# Antibody variants against bacterial ribosomal protein uL24

The target, large ribosomal subunit protein uL24: MGDKIHIKRDDLVLVLSGRDKGKTGIVLKVYPKKKRAVVQGVNFIKKHMRPRSATEQGGIIEMEGTIHVSNLKLICPKCNRPTRISRRKLETGFSVRVCKKCGEVVERS

The starting antibody Fv: VH: QVQLVQSGAEVKKPGASVKVSCKAFGYTFTEYLIHWVRQAPGQGLEWVGWISGSSGKTNYAQKFQGRVTMTRDTSISTAYMELSRLRSDDTAVYYCARPPLKPEGSEIWGQGTMVTVSS VL: DIQMTQSPSSVSASVGDRVTIACRASESILGILNWYQQRPGKAPQLLIYAASLLASGVPSRFSGSGSGTDFTLTINSLQPEDFATYYCQQSLDLPLTFGGGTKLEIK

Here is the predicted structure of the unmutated complex.
Amino acid sequence: MGDKIHIKRDDLVLVLSGRDKGKTGIVLKVYPKKKRAVVQGVNFIKKHMRPRSATEQGGIIEMEGTIHVSNLKLICPKCNRPTRISRRKLETGFSVRVCKKCGEVVERS
Amino acid sequence: QVQLVQSGAEVKKPGASVKVSCKAFGYTFTEYLIHWVRQAPGQGLEWVGWISGSSGKTNYAQKFQGRVTMTRDTSISTAYMELSRLRSDDTAVYYCARPPLKPEGSEIWGQGTMVTVSS
Amino acid sequence: DIQMTQSPSSVSASVGDRVTIACRASESILGILNWYQQRPGKAPQLLIYAASLLASGVPSRFSGSGSGTDFTLTINSLQPEDFATYYCQQSLDLPLTFGGGTKLEIK
Repeated sequence: MGDKIHIKRDDLVLVLSGRDKGKTGIVLKVYPKKKRAVVQGVNFIKKHMRPRSATEQGGIIEMEGTIHVSNLKLICPKCNRPTRISRRKLETGFSVRVCKKCGEVVERS
Repeated sequence: QVQLVQSGAEVKKPGASVKVSCKAFGYTFTEYLIHWVRQAPGQGLEWVGWISGSSGKTNYAQKFQGRVTMTRDTSISTAYMELSRLRSDDTAVYYCARPPLKPEGSEIWGQGTMVTVSS
Repeated sequence: DIQMTQSPSSVSASVGDRVTIACRASESILGILNWYQQRPGKAPQLLIYAASLLASGVPSRFSGSGSGTDFTLTINSLQPEDFATYYCQQSLDLPLTFGGGTKLEIK
């Protein structure tokens, strides 16, 4: 089904490409199947609400859209640098994310 | 309750060494890096390096490579910075700092240790 | 090394003023910039991280903006406790480097 996603809800991330390149934000939600995420302050879109019945009104609203996770890089909470992660399997069989730049476990307590 | 408490002021002669301690309270020492930053009188801030509380792994600014040694003792939650072959331009306040783990967390700084190098 | 240049080096202002402090990186640091406040005789305190995110407990009159090489810190209604020195600092690459500081003084 889904592959491992390198980012999680509540991570601080850096946008790597597109019109929002260089922006940072907190991950609000992750859609694992689509490999997309919602990031605070990133990818505002205009959404057209089409009337589907006589009681609905259409309109344009702005909201944060999704961004593909390949365009996001974790900012390590321990060294504060943008980083790729590796995974380490603990003796318990539990897997954790490890910062490739400082070598520290980046899972939150 | 979370705090970093540093050792007291030092006066040294050129060529000597100094070792500053930074004791952590109120958090799990091994979960964080400790950064060292210095500030000469009337001057700006300068990063010296960091040490991992868990592994003891270090990273030093190249300017200090070969003169600085950072260590830690996990049993007493204490980080150390030793600077050797002191020069008068090493006179500064030396700070230790612990970055937050979460975006909304607090960055904690020690009170600073004045190191004066005079001939 | 990435050099950080702040301007102005000092600024005089009155309570209630809006103050803007600039920080320029010698090469792109994306959005990986912190702002610190340092009151006389005290350790620095983190004010803004990731260019625009307020640290815990920081009043909303502080704001940060910018990406790439050009960044600003804005104080929207200067209060007596804001008279301090402000430093920017990049954390994209080692060594971590700070700007030279901007001293904010009472007019």

Binder residues carry HC (heavy chain) or LC (light chain), and unprefixed residues are the target's. Numbering is sequential along each chain.

The LC covers strand residues L12, L14, T24, I75 and N80 to P82. The HC mostly meets loops, around P77 to C79, C102, E104 and R108. All structures and binding outcomes here are computed, not measured. Each variant builds on the running best, initially the starting Fv.

## The K78 loop and R81

Variant 1 combines HC E31Y with LC D93Y. The glutamate's backbone hydrogen-bonds to K78, and the aspartate forms a salt bridge with R81. The predicted verdict is worse binding. No reliable pose emerges, and the two replacements cannot be separated here.

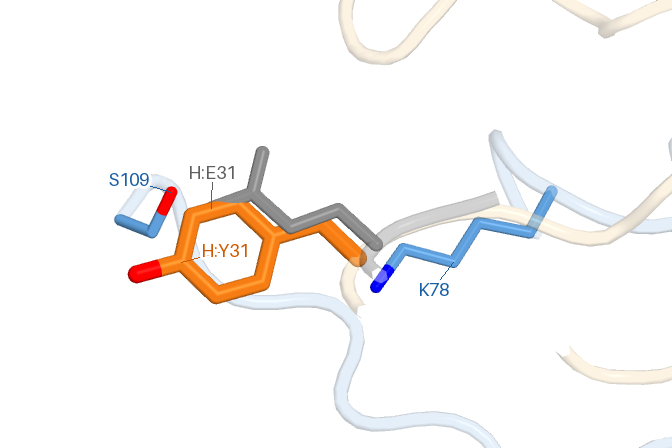
HC E31Y beside K78 and S109, with the old side chain gray, the new one orange and target residues blue. These views use one predicted model apiece and draw its polar contacts as dashes; the description keeps to bonds found in a majority of the models.

Variant 2 takes HC E31Y alone, at the same backbone contact with K78. Introducing it is expected to lower binding, again without a dependable pose. Perhaps a bulky ring suits this spot beside a lysine less well than an acid does.

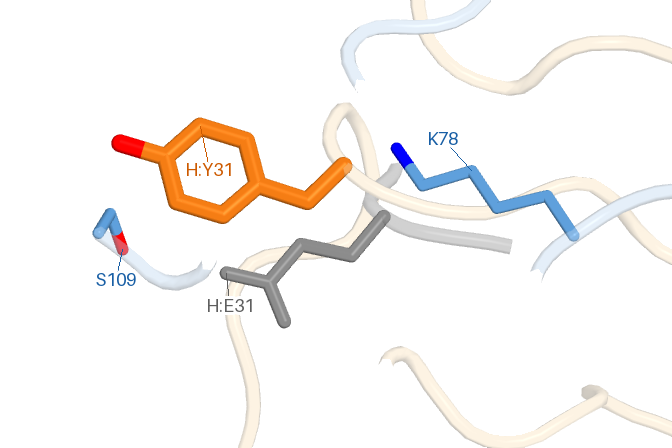
HC E31Y with target K78 and S109.

Variant 3 is HC P100Y, replacing a CDR-H3 proline that only grazes P77. Carrying it, the Fv is predicted to be a far stronger binder and becomes the running best. The tyrosine lies against P77, K78 and R108. Its neighbors adjust too: HC Y32 meets K78, and HC L101 trades contact with K78 for a backbone hydrogen bond to P77. A larger side chain probably fills unused space, while removing proline may free the loop's backbone.

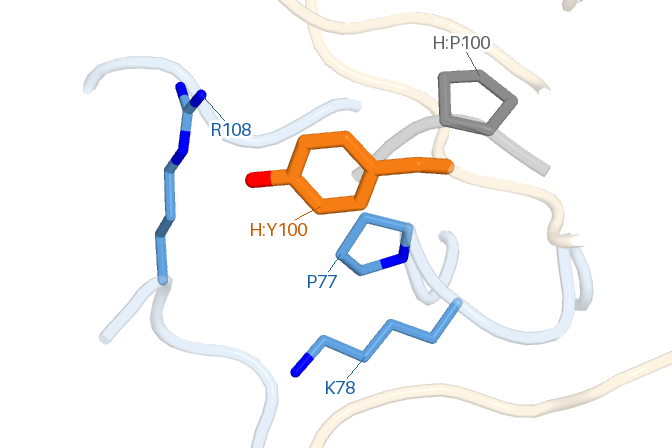
HC P100Y with target P77, K78 and R108.

Variant 4, LC L94Y, replaces a leucine resting against R81. In the model it seems inconsequential for binding, and it is not kept. Tyrosine also rests against R81, with LC D93 salt-bridged alongside, so either side chain apparently serves.

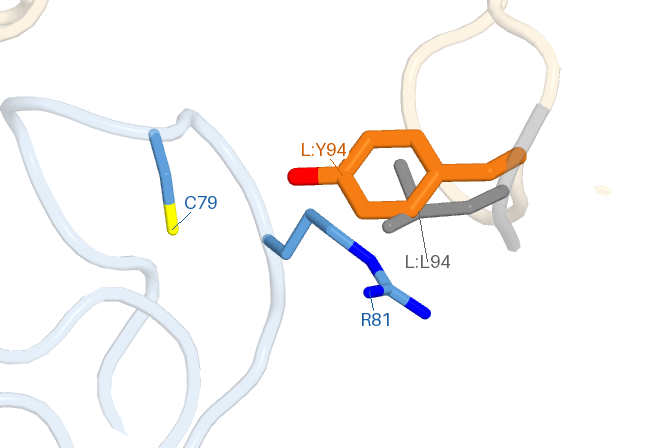
LC L94Y with target C79 and R81.

## The strand surface and its neighbors

Variant 5 pairs HC Y32K with LC L92V, where the old residues contact K78 and P82 respectively. In the prediction, this renders the binder far less sticky, with no trustworthy pose. Lysine may repel K78, and valine may fall short of P82, but neither effect is isolated.

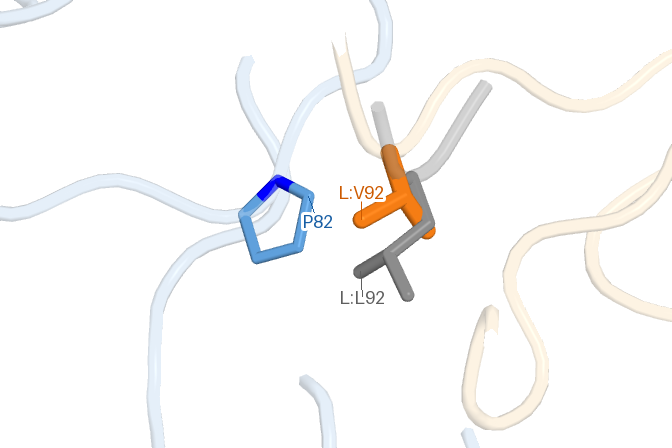
LC L92V with target P82.

Variant 6 is LC A50D/L92D. The alanine nestles against L12 and T24, with a backbone hydrogen bond to the latter, while the leucine covers P82. Computed binding is severely impaired, and the complex cannot be placed reliably. Burying carboxylates against largely nonpolar surface is a plausible cost at either position.

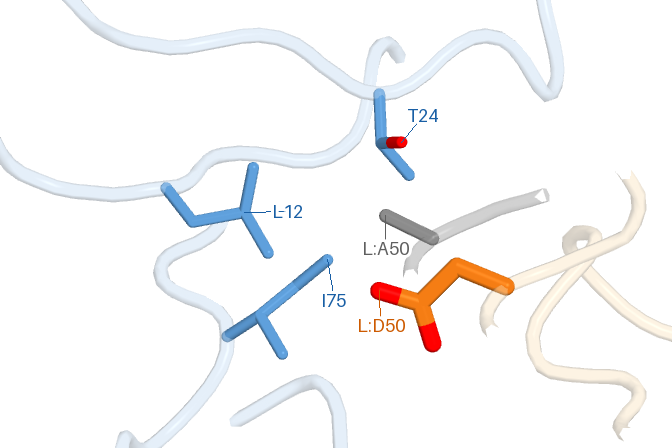
LC A50D with target L12, T24 and I75.

Variant 7 is LC L30D/L94Y. The first leucine touches L14 and G22, the second R81. The predicted verdict is improved binding, and both replacements join the running best. Each keeps its partners, while LC D93 pairs with R81 and LC A50 loses some packing against T24. Since LC L94Y alone changes little, the aspartate probably matters, by itself or in combination. Its contacts do not explain why.

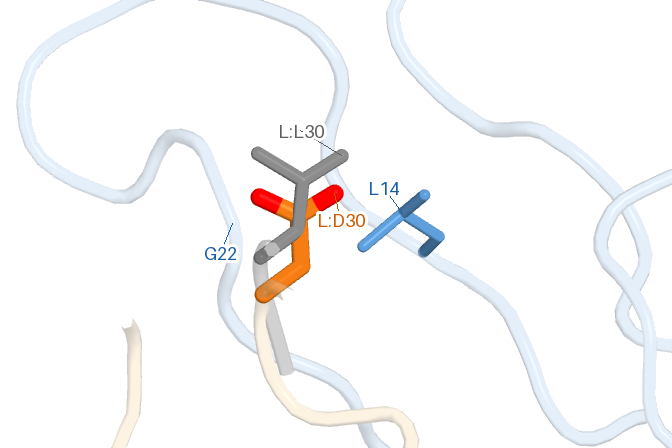
LC L30D with target L14 and G22.

## Around C102 and L12

Variant 8, HC L33R, replaces a leucine seated against C79, C102 and E104. Introducing it is expected to lower binding sharply. Arginine keeps only C102, adding a hydrogen bond to its backbone, while HC W50 loses C102 and HC S54 loses E104. The long, charged side chain seems to disrupt a snug patch.

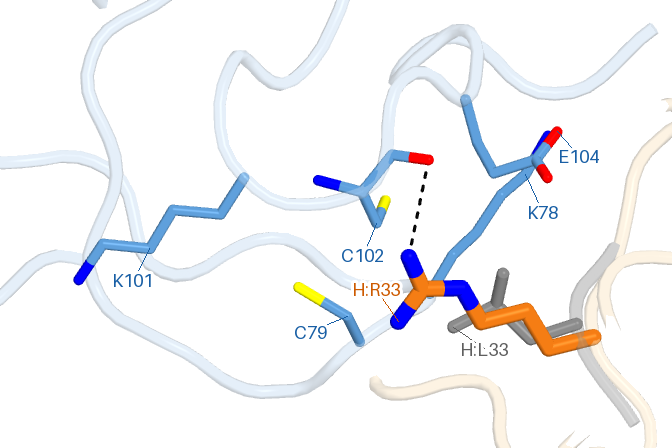
HC L33R with target K78, C79, K101, C102 and E104.

Variant 9, LC Y49S, changes a framework tyrosine that leans on L12. The modelled Fv is about as good a binder as the running best, which stays. Serine makes no lasting contact, but LC L53 reaches L12 and LC A50 settles against T24 again, possibly compensating.

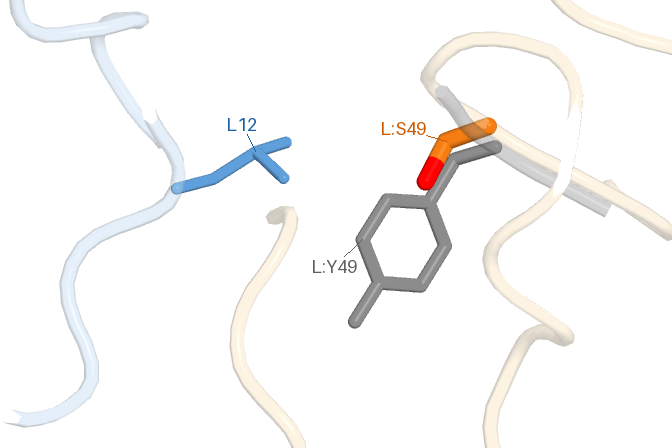
LC Y49S with target L12.

Variant 10 combines HC L33D with LC Y94I. The leucine contacts C79, C102 and E104, and the tyrosine R81. The pair seems strongly unfavorable to predicted binding and yields no credible pose. An acid beside E104, in place of nonpolar packing, is a likely cause, though the isoleucine may contribute.

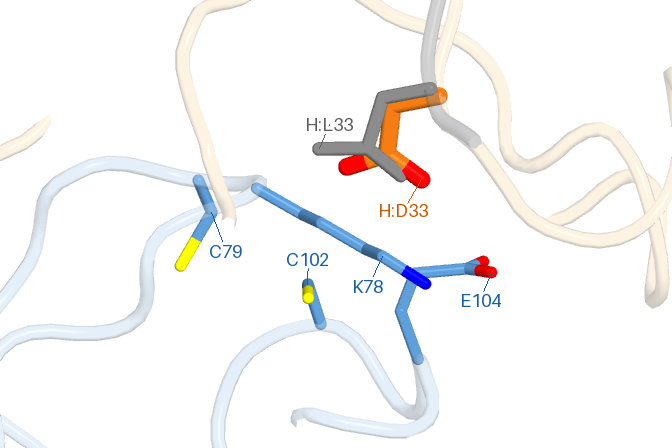
HC L33D laid onto the earlier design's pose, with target K78, C79, C102 and E104.

## CDR-H3 and the adjoining loops

Variant 11 is HC E31D/K102D. The glutamate hydrogen-bonds to S109 and, through its backbone, to K78. The lysine pairs with D11 and touches P77. These replacements leave the modelled binder about as sticky as before and are not kept. HC D31 holds only the K78 bond, while HC D102 forms a salt bridge with R108. One ion pair may simply stand in for another.

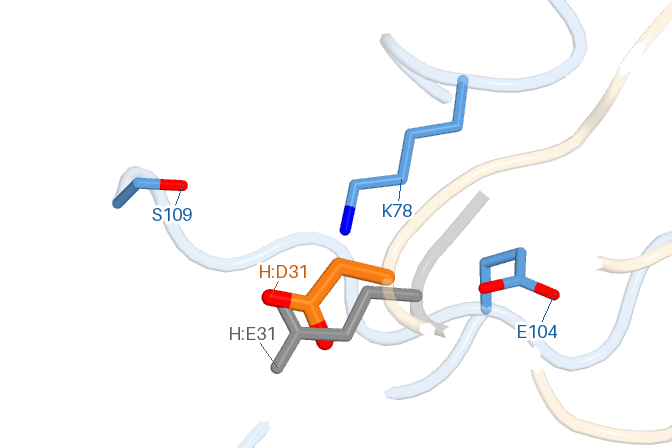
HC E31D with target K78, E104 and S109.

Variant 12 joins HC Y100L and LC L92Q. The tyrosine now sits against P77 and K78, while the leucine covers P82 and bonds to R81 through its backbone. Predicted binding is preserved, and the running best stands. HC L100 retains P77 and LC Q92 retains the backbone bond, although HC K102 loses its bridge to D11. This suggests that HC position 100 does not require an aromatic ring.

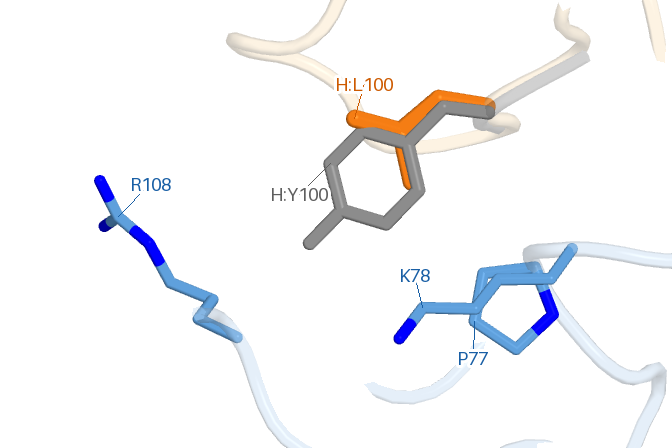
HC Y100L with target P77, K78 and R108.

## Around N80 and R81

Variant 13 combines HC E107S with LC S91T. The glutamate has no consistent target partner, and the serine touches N80 and hydrogen-bonds to its backbone. The computed verdict is improved binding, so both are carried forward. Threonine keeps those contacts, and HC S107 still has no regular partner. Elsewhere, HC P103 gains D10, while HC S54 loses E104 and HC L101 loses packing against P77. A subtle shift of CDR-H3 could be responsible, but neither replacement can claim the credit alone.

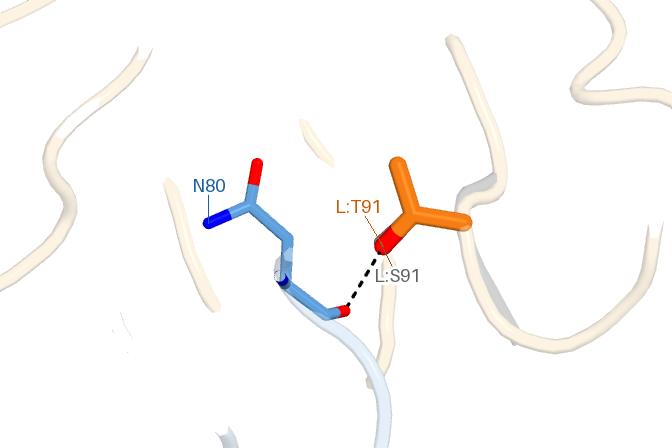
LC S91T with target N80.

Variant 14, LC Y94L, restores leucine where tyrosine lies against R81. Introducing it is expected to leave binding intact, and the running best keeps tyrosine. Leucine makes the same contact, suggesting that the ring adds little.

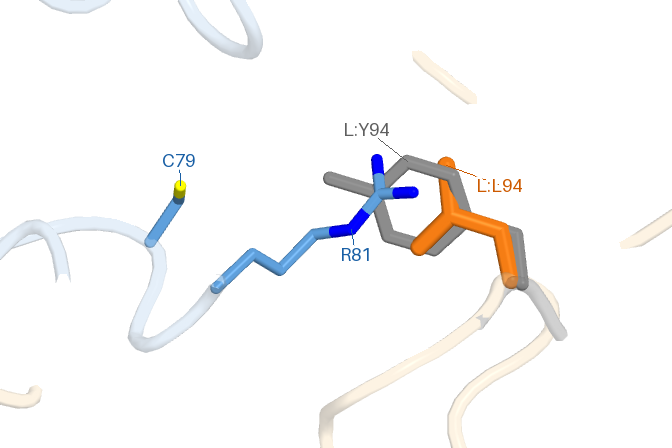
LC Y94L with target C79 and R81.

Variant 15, LC D93S, replaces the aspartate salt-bridged to R81. Carrying it, the Fv is predicted to bind much like the running best, which is retained. Serine only brushes R81. The bridge may be worth little, as is common when water competes for charged groups.

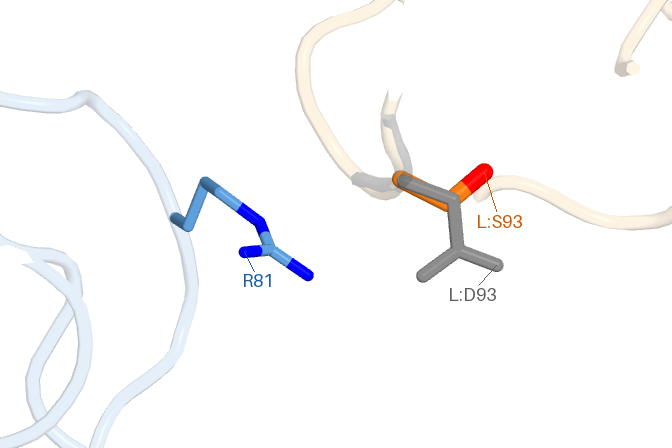
LC D93S with target R81.

Variant 16 is LC L53I/T91R. The leucine touches I26, and the threonine sits against N80, bonded to its backbone. In the model, the pair seems highly unfavorable to binding. Isoleucine keeps I26, and arginine still touches and hydrogen-bonds to N80, but no longer to its backbone. HC P103 loses both D10 and I26. Crowding by arginine is plausible, though it is not tested alone.

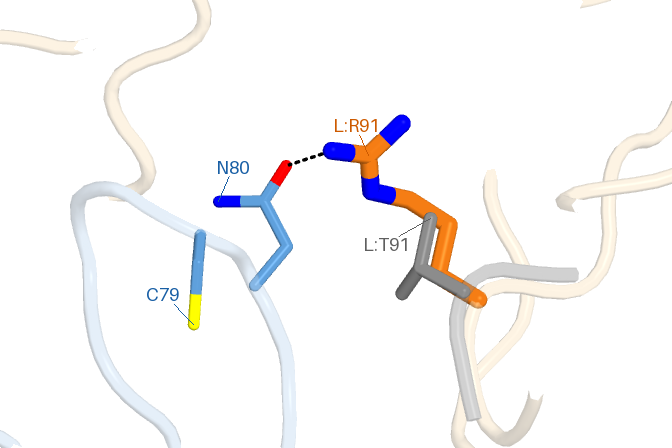
LC T91R with target C79 and N80.

## The whole interface

The overall best is variant 13, which carries HC P100Y/E107S and LC L30D/S91T/L94Y and is predicted to bind far better than the start.

Its sequence: VH: QVQLVQSGAEVKKPGASVKVSCKAFGYTFTEYLIHWVRQAPGQGLEWVGWISGSSGKTNYAQKFQGRVTMTRDTSISTAYMELSRLRSDDTAVYYCARPYLKPEGSSIWGQGTMVTVSS VL: DIQMTQSPSSVSASVGDRVTIACRASESIDGILNWYQQRPGKAPQLLIYAASLLASGVPSRFSGSGSGTDFTLTINSLQPEDFATYYCQQTLDYPLTFGGGTKLEIK

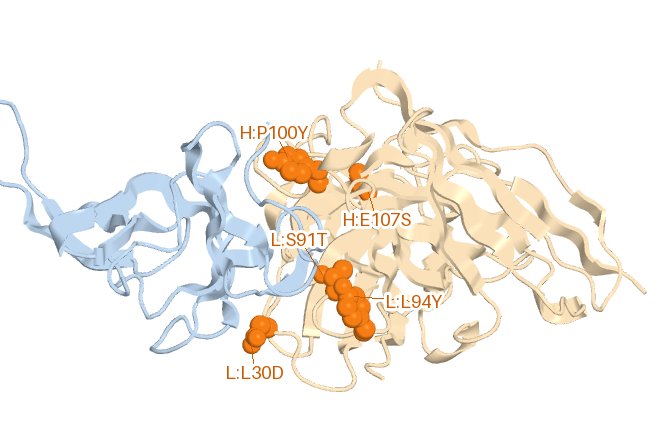
The final complex, with the target pale blue, the binder pale orange and side chains that differ from the start as orange spheres.

The predictions favor a substantial side chain against P77 at HC 100. Tyrosine there gives the clearest gain, and leucine appears acceptable. They also favor an acid at HC 31 near K78, leucine at HC 33 against C79 and C102, and a small hydroxyl residue at LC 91 to reach the N80 backbone. Aspartate suits LC 30. HC Y32 and the small LC A50 are sensible to keep, although the evidence for each comes from paired replacements.

There is more freedom at LC 49, 93 and 94, where the single replacements tried leave predicted binding about the same. The models argue against tyrosine at HC 31 and arginine at HC 33. With less certainty about individual blame, they also disfavor lysine at HC 32, aspartate at HC 33, LC 50 or LC 92, and arginine at LC 91.